Student: The target is L-ornithine N(alpha)-acyltransferase, with this sequence: MSAILKPVKTNRLSVELATDETMIRESLELRYRIFAEEMGANLDTTEAIDEDRFDAHCHHLVVRDTRSGDLIASTRLLTDKGAADAGSFYSETEFDMQNIKCLNGSKVEVGRTCVDARYRSGAAIAVLWQGLSSFVQQNHIDFLFGCASIELQEDDGIMATAIMNRLRTHALIDEKYRVRPKTRLPITPLPDEVVAARMPPLLKAYVRLGAKACGEACWDEDFGVADVFMLLNINNLDASYSRHFMSRGGNA

The starting minibinder is: MFFFDFGDDDDSDDENKEEDIDEIILILISVFKDPSPASKFVFSLIVLIFWFNFGFDVDELFKRIKSSPDYPASPPDDKELKDLLDEAEKVIRS

In silico complex, binder last:
């Protein structure tokens, strides 16, 4: 069964699922410009696109500037069915995640999220998340997961370690749902002096709104990041919900 | 890192920022009008994004949303909107 998303438009932006290979290729070209050219990731490609074996099994959520027609933001969504067709979730290349695969409910892996540098003042990411919210609601998704990437700095991993310590203290998922990275970030002893974690603002927001870190970070050398497996249980968000957004009945 | 650096785009002028604010307000209204647990998460996330990029206070955001012709005109909606914005402010300040 195909996934459903009714397109959404504002005055300047639109979000929709990609419907043809031309739109998908535009998203892969954007990913290359951002990940390889801007961020310096080591991508194995000769065609100036960022593509891997999961993309053919994903839904691609794309944002356009309606005035220019340019595709300026995208993310990919891999459902349980897409993962079965692909042979795994992308995150299984980095994590032993059997505890997540066995969750009762439908799951979507969110990945390869990128926004054109000219559009990073907030509106593009907002409409992308609006589209994701609509996708979740219309397709009855129970869980979102994916990797939050912490950029590795030239500090011998000190900041990434400090961020992980804070996540471990404040947002660690229950032991029965833990995952394990296939390549651990090398442990860097923190200096005797206290090192304050500089949480990326969006990661801090996710945690404050109920997302959980599911284990230790995986080292992704090609992207120069520490990847933290994050999970959002749509039906078990913070108990401070307003009645406007609450679903009916006995939520778990 | 693929969760976006919000504060790195300082070359926007004030007119571009007002267009972005207007777009974000329309998105918030759209999300508010389609309620679900996912919509609550996303509404709150967008308010946090808005705060991080613009420092806009919650009361002014409430006024801007209420004055929009796209916003539902209903006293229960006003209370729900205010409650949501107050919750997001609590997250911002904690």
């Amino acid at each position: 069964m195909s996934a459903i998303l009714k397109p959404v438009k504002t005055n300047r932006l639109s979000v929709e699922l990609a419907t043809d290979e031309t739109m998908i290729r535009e998203s892969l070209e954007l990913r290359y410009r951002i990940f390889a050219e801007e961020m310096g990731a080591n991508l194995d490609t000769t065609e100036a696109i960022d593509e891997d074996r999961f993309d053919a099994h994903c839904h691609h959520l794309v944002v356009r500037d309606t005035r220019s027609g340019d595709l300026i933001a995208s993310t990919r969504l891999l459902t349980d069915k897409g993962a079965a067709d692909a042979g795994s979730f992308y995150s299984e290349t980095e994590f032993d995640m059997q505890n997540i695969k066995c969750l009762n409910g439908s799951k979507v892996e969110v990945g390869r999220t990128c926004v054109d540098a000219r559009y990073r003042s907030g509106a593009a990411i907002a409409v992308l998340w609006q589209g994701l919210s609509s996708f979740v609601q219309q397709n009855h998704i129970d869980f979102l997961f994916g990797c939050a990437s912490i950029e590795l700095q030239e500090d011998d991993g000190i900041m990434a370690t400090a961020i992980m310590n804070r996540l471990r203290t404040h947002a660690l998922i229950d032991e029965k749902y833990r995952v394990r990275p296939k390549t651990r970030l090398p442990i860097t002893p923190l200096p005797d002096e206290v090192v304050a974690a500089r949480m990326p603002p969006l990661l801090k927001a996710y945690v404050r709104l109920g997302a959980k870190a599911c284990g230790e970070a995986c080292w992704d050398e090609d992207f120069g990041v520490a990847d933290v497996f994050m999970l959002l249980n749509i039906n078990n968000l913070d108990a401070s919900y307003s009645r406007h957004f609450m679903s009916r009945g006995g939520n778990a | 890192m693929f969760f976006f650096d919000f504060g790195d785009d300082d070359d926007s002028d004030d007119e571009n920022k007002e267009e972005d604010i207007d777009e974000i307000i329309l998105i918030l209204i759209s999300v508010f009008k389609d309620p679900s647990p996912a919509s609550k998460f996303v509404f709150s996330l967008i308010v946090l994004i808005f705060w991080f990029n613009f420092g806009f206070d919650v009361d002014e955001l409430f006024k801007r949303i209420k004055s929009s012709p796209d916003y539902p005109a209903s006293p229960p909606d006003d209370k729900e909107l205010k409650d949501l914005l107050d919750e997001a402010e609590k997250v911002i300040r904690s």

Tutor: All the structures and binding effects here come from computation rather than measurement.

Student: What happens with tryptophan in place of the binder's Phe3 and proline in place of Ile24?

Tutor: The pair is predicted to be damaging. Trp3, in the opening loop, gains the target's Trp129 and Met230 and a backbone hydrogen bond to Cys147. Pro24, in the first helix, keeps target Ala123 but loses Gly122. Proline may distort that helix, though this mutant cannot separate the mutations.

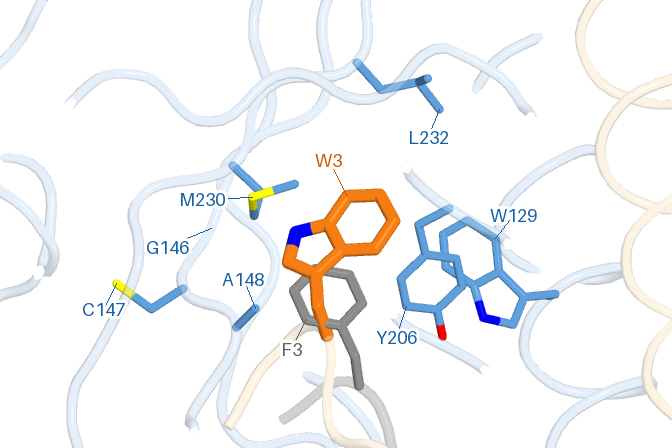
Tryptophan (orange) replaces Phe3 (gray, old binder overlaid on the new pose) near target Trp129, Cys147 and Met230 (blue). Each close-up shows one of several predicted models, with close polar atoms joined by dashes; a bond that most other predictions lack is treated as absent in the text.

Student: And isoleucine in place of Glu23, with serine in place of Ile49?

Tutor: Together they are predicted to be tolerated. Position 23 trades hydrogen bonds with target Thr10, Asn11 and Arg12 for packing that reaches Leu13 and Ala123. Ser49, in the second helix, gives up isoleucine's fit against target Ile125 and Leu202. Gains and losses may cancel.

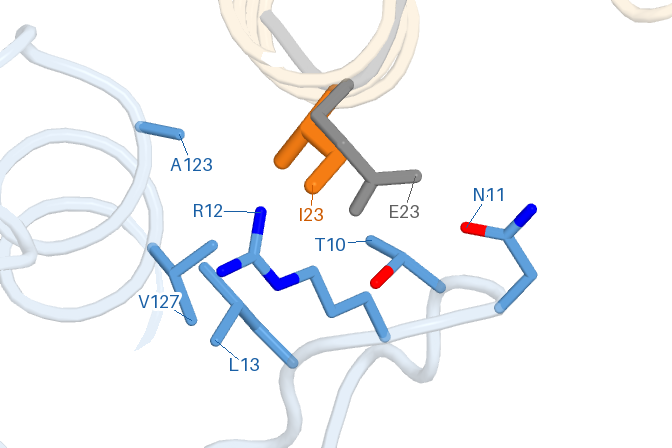
Isoleucine replaces Glu23 near target Thr10, Arg12 and Leu13.

Student: What about isoleucine in place of Phe32?

Tutor: The modelled interface deteriorates. Phe32, late in the first helix, lies against target His244 and hydrogen-bonds to it through the backbone. Isoleucine holds no lasting contact, and the binder's Pro35 also leaves target His244 and Phe245.

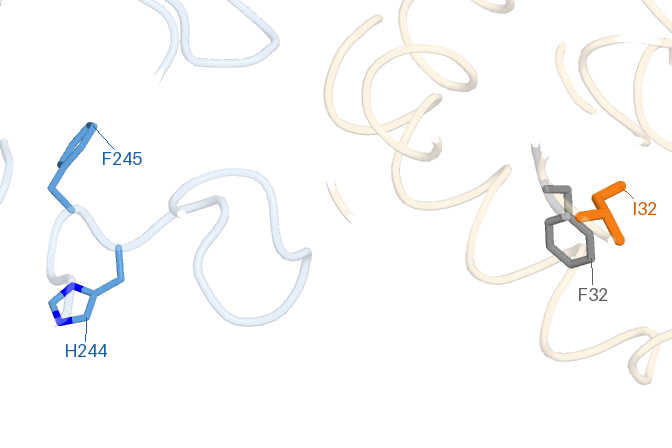
Isoleucine replaces Phe32 near target His244 and Phe245.

Student: Alanine in place of Phe2, and aspartate in place of Glu19?

Tutor: The predicted effect is neutral. Position 2 only grazes the target either way. Asp19 loses contact with target Arg12 but keeps the salt bridge to Arg67, so a shorter acid appears sufficient.

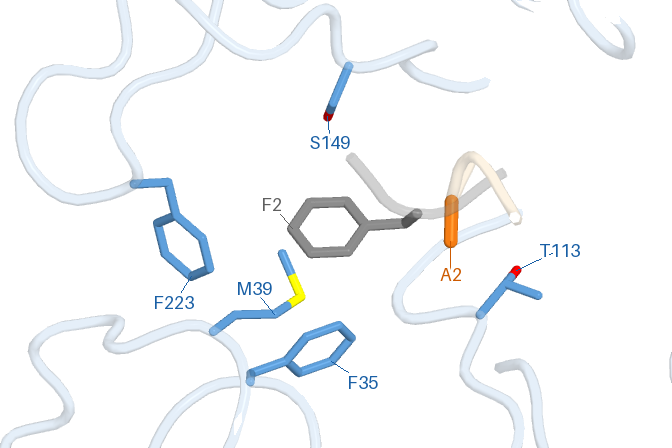
Alanine replaces Phe2 near target Thr113 and Ser149.

Student: Isoleucine in place of Val91?

Tutor: This is computed to make little difference. In the fourth helix, it retains valine's contacts with target Arg208 and Leu209, adding Tyr241 and a backbone hydrogen bond to Arg208, without evident benefit.

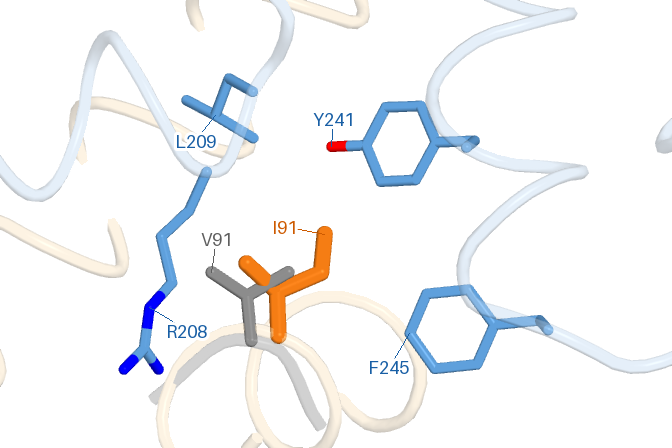
Isoleucine replaces Val91 near target Arg208, Leu209 and Tyr241.

Student: How does threonine fare in place of Ser94?

Tutor: It is predicted to be tolerated. The binder's last residue loses its hydrogen bond to target Arg208, which suggests that bond contributes little.

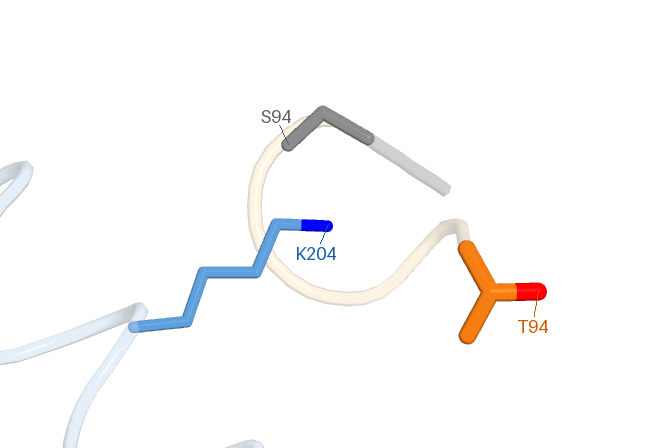
Threonine replaces Ser94 near target Lys204, with the old binder overlaid.

Student: And leucine in place of Phe32?

Tutor: That mutant is expected to be a weaker binder. Like isoleucine, leucine loses target His244, and the binder's Ser39 leaves target Phe245. In this design, a flat aromatic ring seems to suit the spot better than a branched chain.

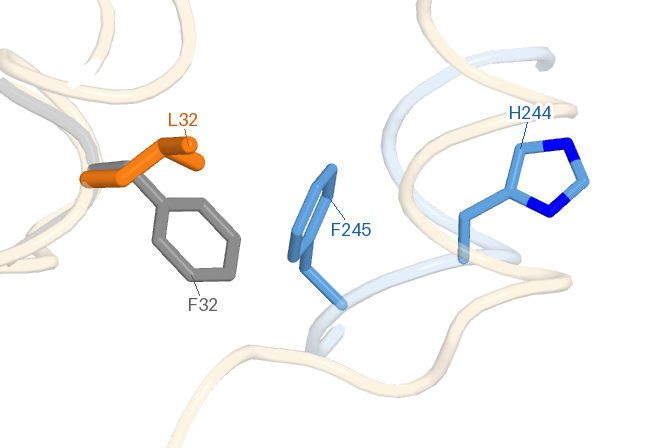
Leucine replaces Phe32 near target His244 and Phe245.

Student: What does tryptophan in place of Phe3 do alone?

Tutor: The modelled interface is about as good as before. Phenylalanine rests against target Cys147, Ala148, Leu202 and Tyr206, whereas tryptophan now just brushes Ser149, and the binder's Met1 takes up a backbone bond to target Cys147. This points to proline as the earlier problem, although tryptophan sits differently in the two mutants.

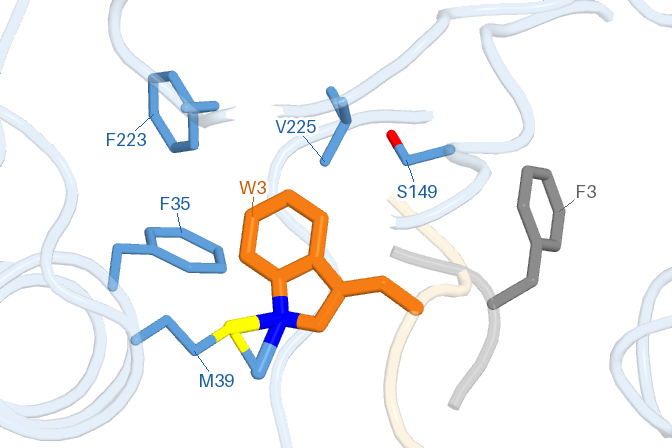
Tryptophan replaces Phe3 near target Ser149 and Phe223, with the old binder overlaid.

Student: And glycine in place of Phe3?

Tutor: The predicted effect is positive, making this the best design so far. Glycine gives up the ring's packing, but the binder's Met1 now meets target Val110 and Thr113, with a backbone hydrogen bond to the latter. Glycine's flexibility plausibly lets the loop settle differently. The binder's Phe32 also loses target His244, so that contact is not always needed.

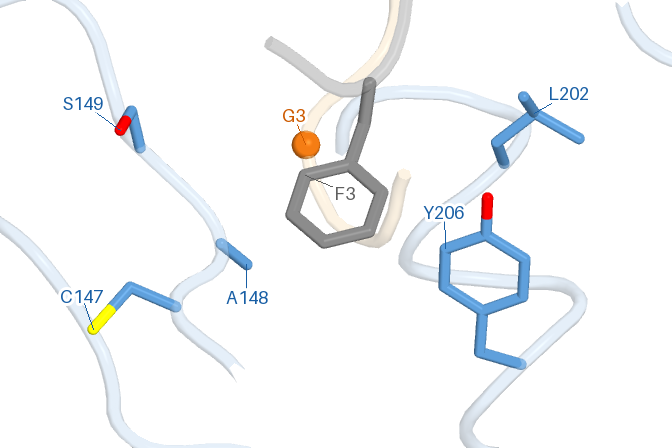
Glycine replaces Phe3 near target Cys147, Ala148 and Tyr206.

Student: With Gly3 kept, what about isoleucine in place of Val91?

Tutor: Again the computed effect is neutral. Both side chains lie against target Arg208 and Leu209, and the extra carbon finds no new partner.

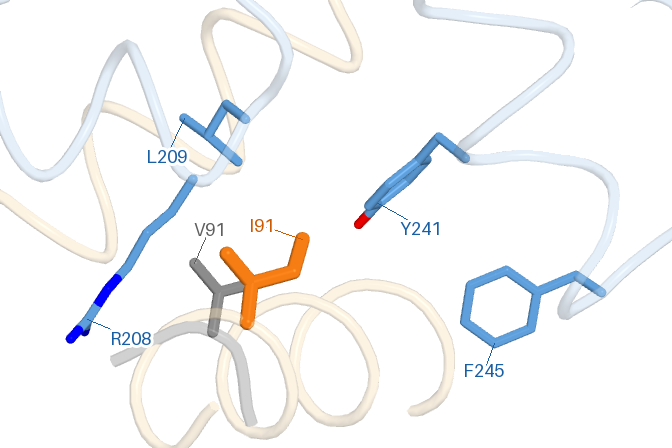
Isoleucine replaces Val91 near target Arg208 and Leu209.

Student: Isoleucine in place of Leu26?

Tutor: Predicted binding holds steady. Either isomer rests on target Thr10 and Asn11 from the first helix, so branching seems unimportant here.

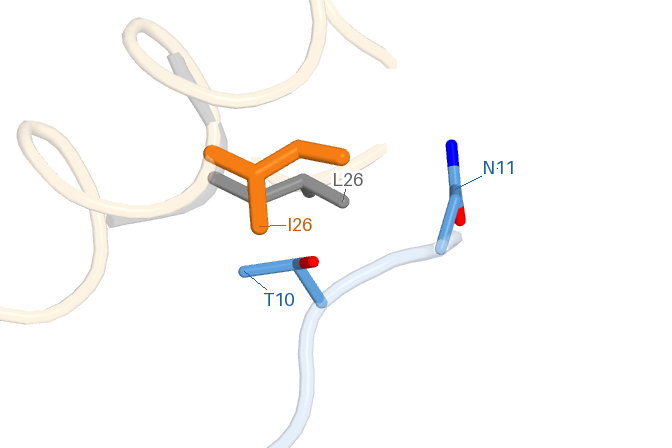
Isoleucine replaces Leu26 near target Thr10 and Asn11.

Student: What about glutamate in place of Asp20, with phenylalanine in place of Leu48?

Tutor: The modelled interface improves, and this becomes the best design so far. Glu20, in the first helix, keeps the salt bridge to target Arg12 and the hydrogen bond to Ser121, and also reaches the backbone of Gly122 and Ala123. Those residues lie where a target helix begins, typically a good place for a carboxylate. In the second helix, Phe48 extends leucine's contact with target Ala205 across nonpolar Pro201 and Leu202. Either mutation, or both, could be responsible.

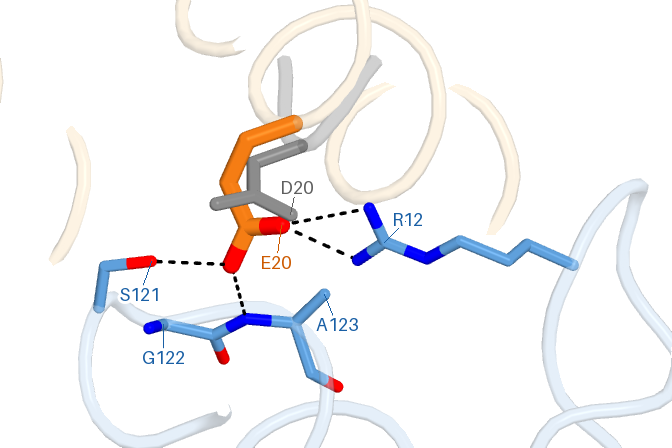
Glutamate replaces Asp20 near target Arg12, Ser121, Gly122 and Ala123.

Student: Building on that, glutamate in place of Lys90 and isoleucine in place of Val91?

Tutor: The combination is predicted to be tolerated. Lys90 only skims target His244, so reversing its charge has little to disrupt. Ile91 meets target Arg208, Leu209 and Tyr241, just as valine now does.

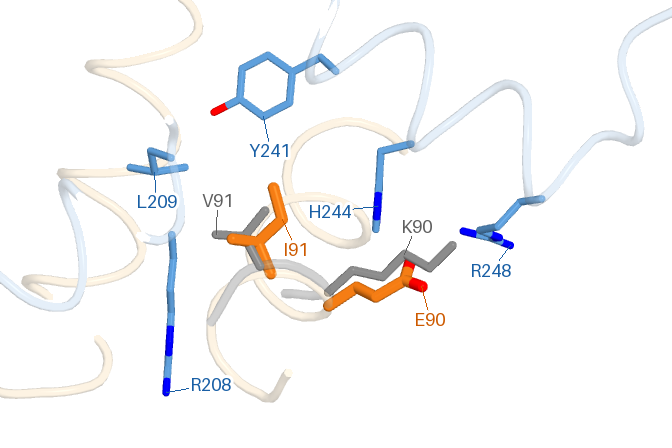
Glutamate replaces Lys90 and isoleucine replaces Val91 near target Arg208, Tyr241 and His244.

Student: Glycine in place of Ser44?

Tutor: Expected binding is essentially unchanged. This second-helix position and the neighboring Leu45 lose their hold on target Leu209, while the binder's Phe32 and Pro35 regain target His244, perhaps compensating.

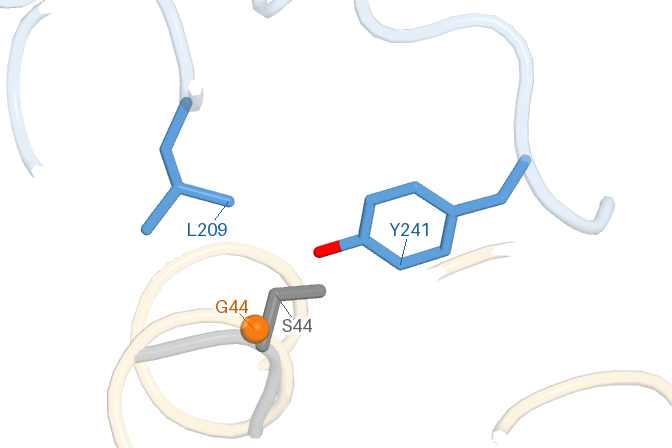
Glycine replaces Ser44 near target Leu209 and Tyr241.

Student: Aspartate in place of Glu87?

Tutor: The computed effect is negligible. From the fourth helix, glutamate touches target Tyr241, Ser242 and Phe245 and hydrogen-bonds to the Ser242 backbone. The shorter aspartate scarcely reaches Ser242, so these contacts look dispensable.

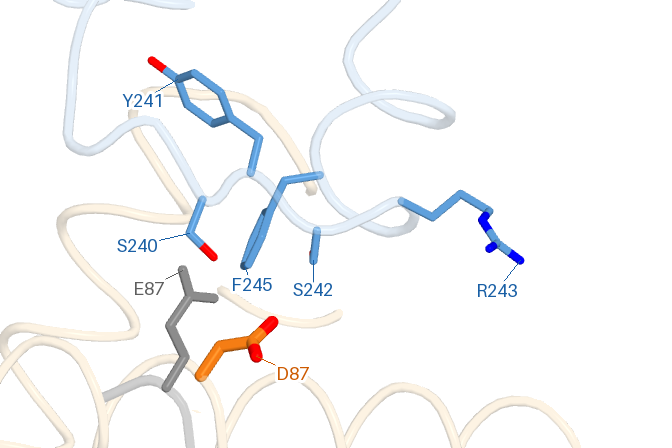
Aspartate replaces Glu87 near target Tyr241, Ser242 and Phe245.

Student: And isoleucine in place of Pro37?

Tutor: It is predicted to be tolerated. At the start of the second helix, it exchanges proline's contact with target Ile234 for Leu237 and Asp238, apparently an even trade.

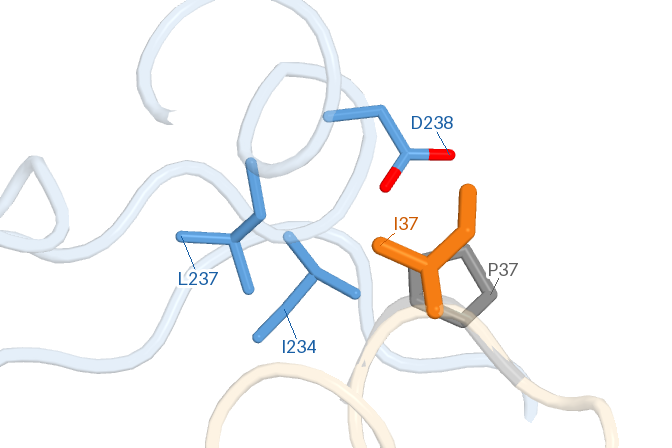
Isoleucine replaces Pro37 near target Ile234, Leu237 and Asp238.

Student: Which design is best overall?

Tutor: The one with Gly3, Glu20 and Phe48. It has a confidently modelled interface and is expected to be a much stronger binder than the starting design: MFGFDFGDDDDSDDENKEEEIDEIILILISVFKDPSPASKFVFSLIVFIFWFNFGFDVDELFKRIKSSPDYPASPPDDKELKDLLDEAEKVIRS

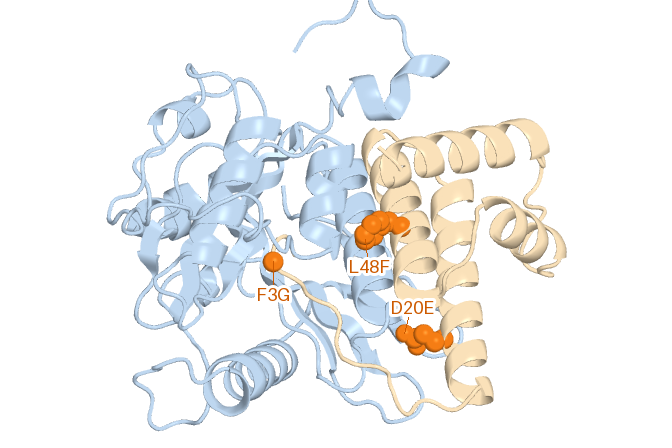
The final complex shows the target in pale blue, the binder in pale orange and the changed side chains as orange spheres.

Student: So what does this target want from a binder?

Tutor: The predictions favor broad nonpolar coverage. In the final model, the binder's Met1 reaches target Val110, Ile125 and Trp129, and Phe2, once peripheral, lies against target Phe145, Tyr206 and Met230, with flexible glycine at position 3. The binder's Phe41, Val42 and Leu45 gather around target Trp129, and Ile27 covers target Ala126 and Val127, though these positions go untested.

Beside that surface, the predictions favor acids at binder positions 19 and 20, facing target Arg67 and Arg12. The longer Glu20 is favored jointly with an aromatic ring at 48, over target Pro201, Leu202 and Ala205. Binder positions 26, 37, 44, 87, 90, 91 and 94 accept the substitutions tried without predicted gain. Avoid leucine or isoleucine at 32, both computed to be unfavorable in the starting design, and probably proline at 24, within the first helix.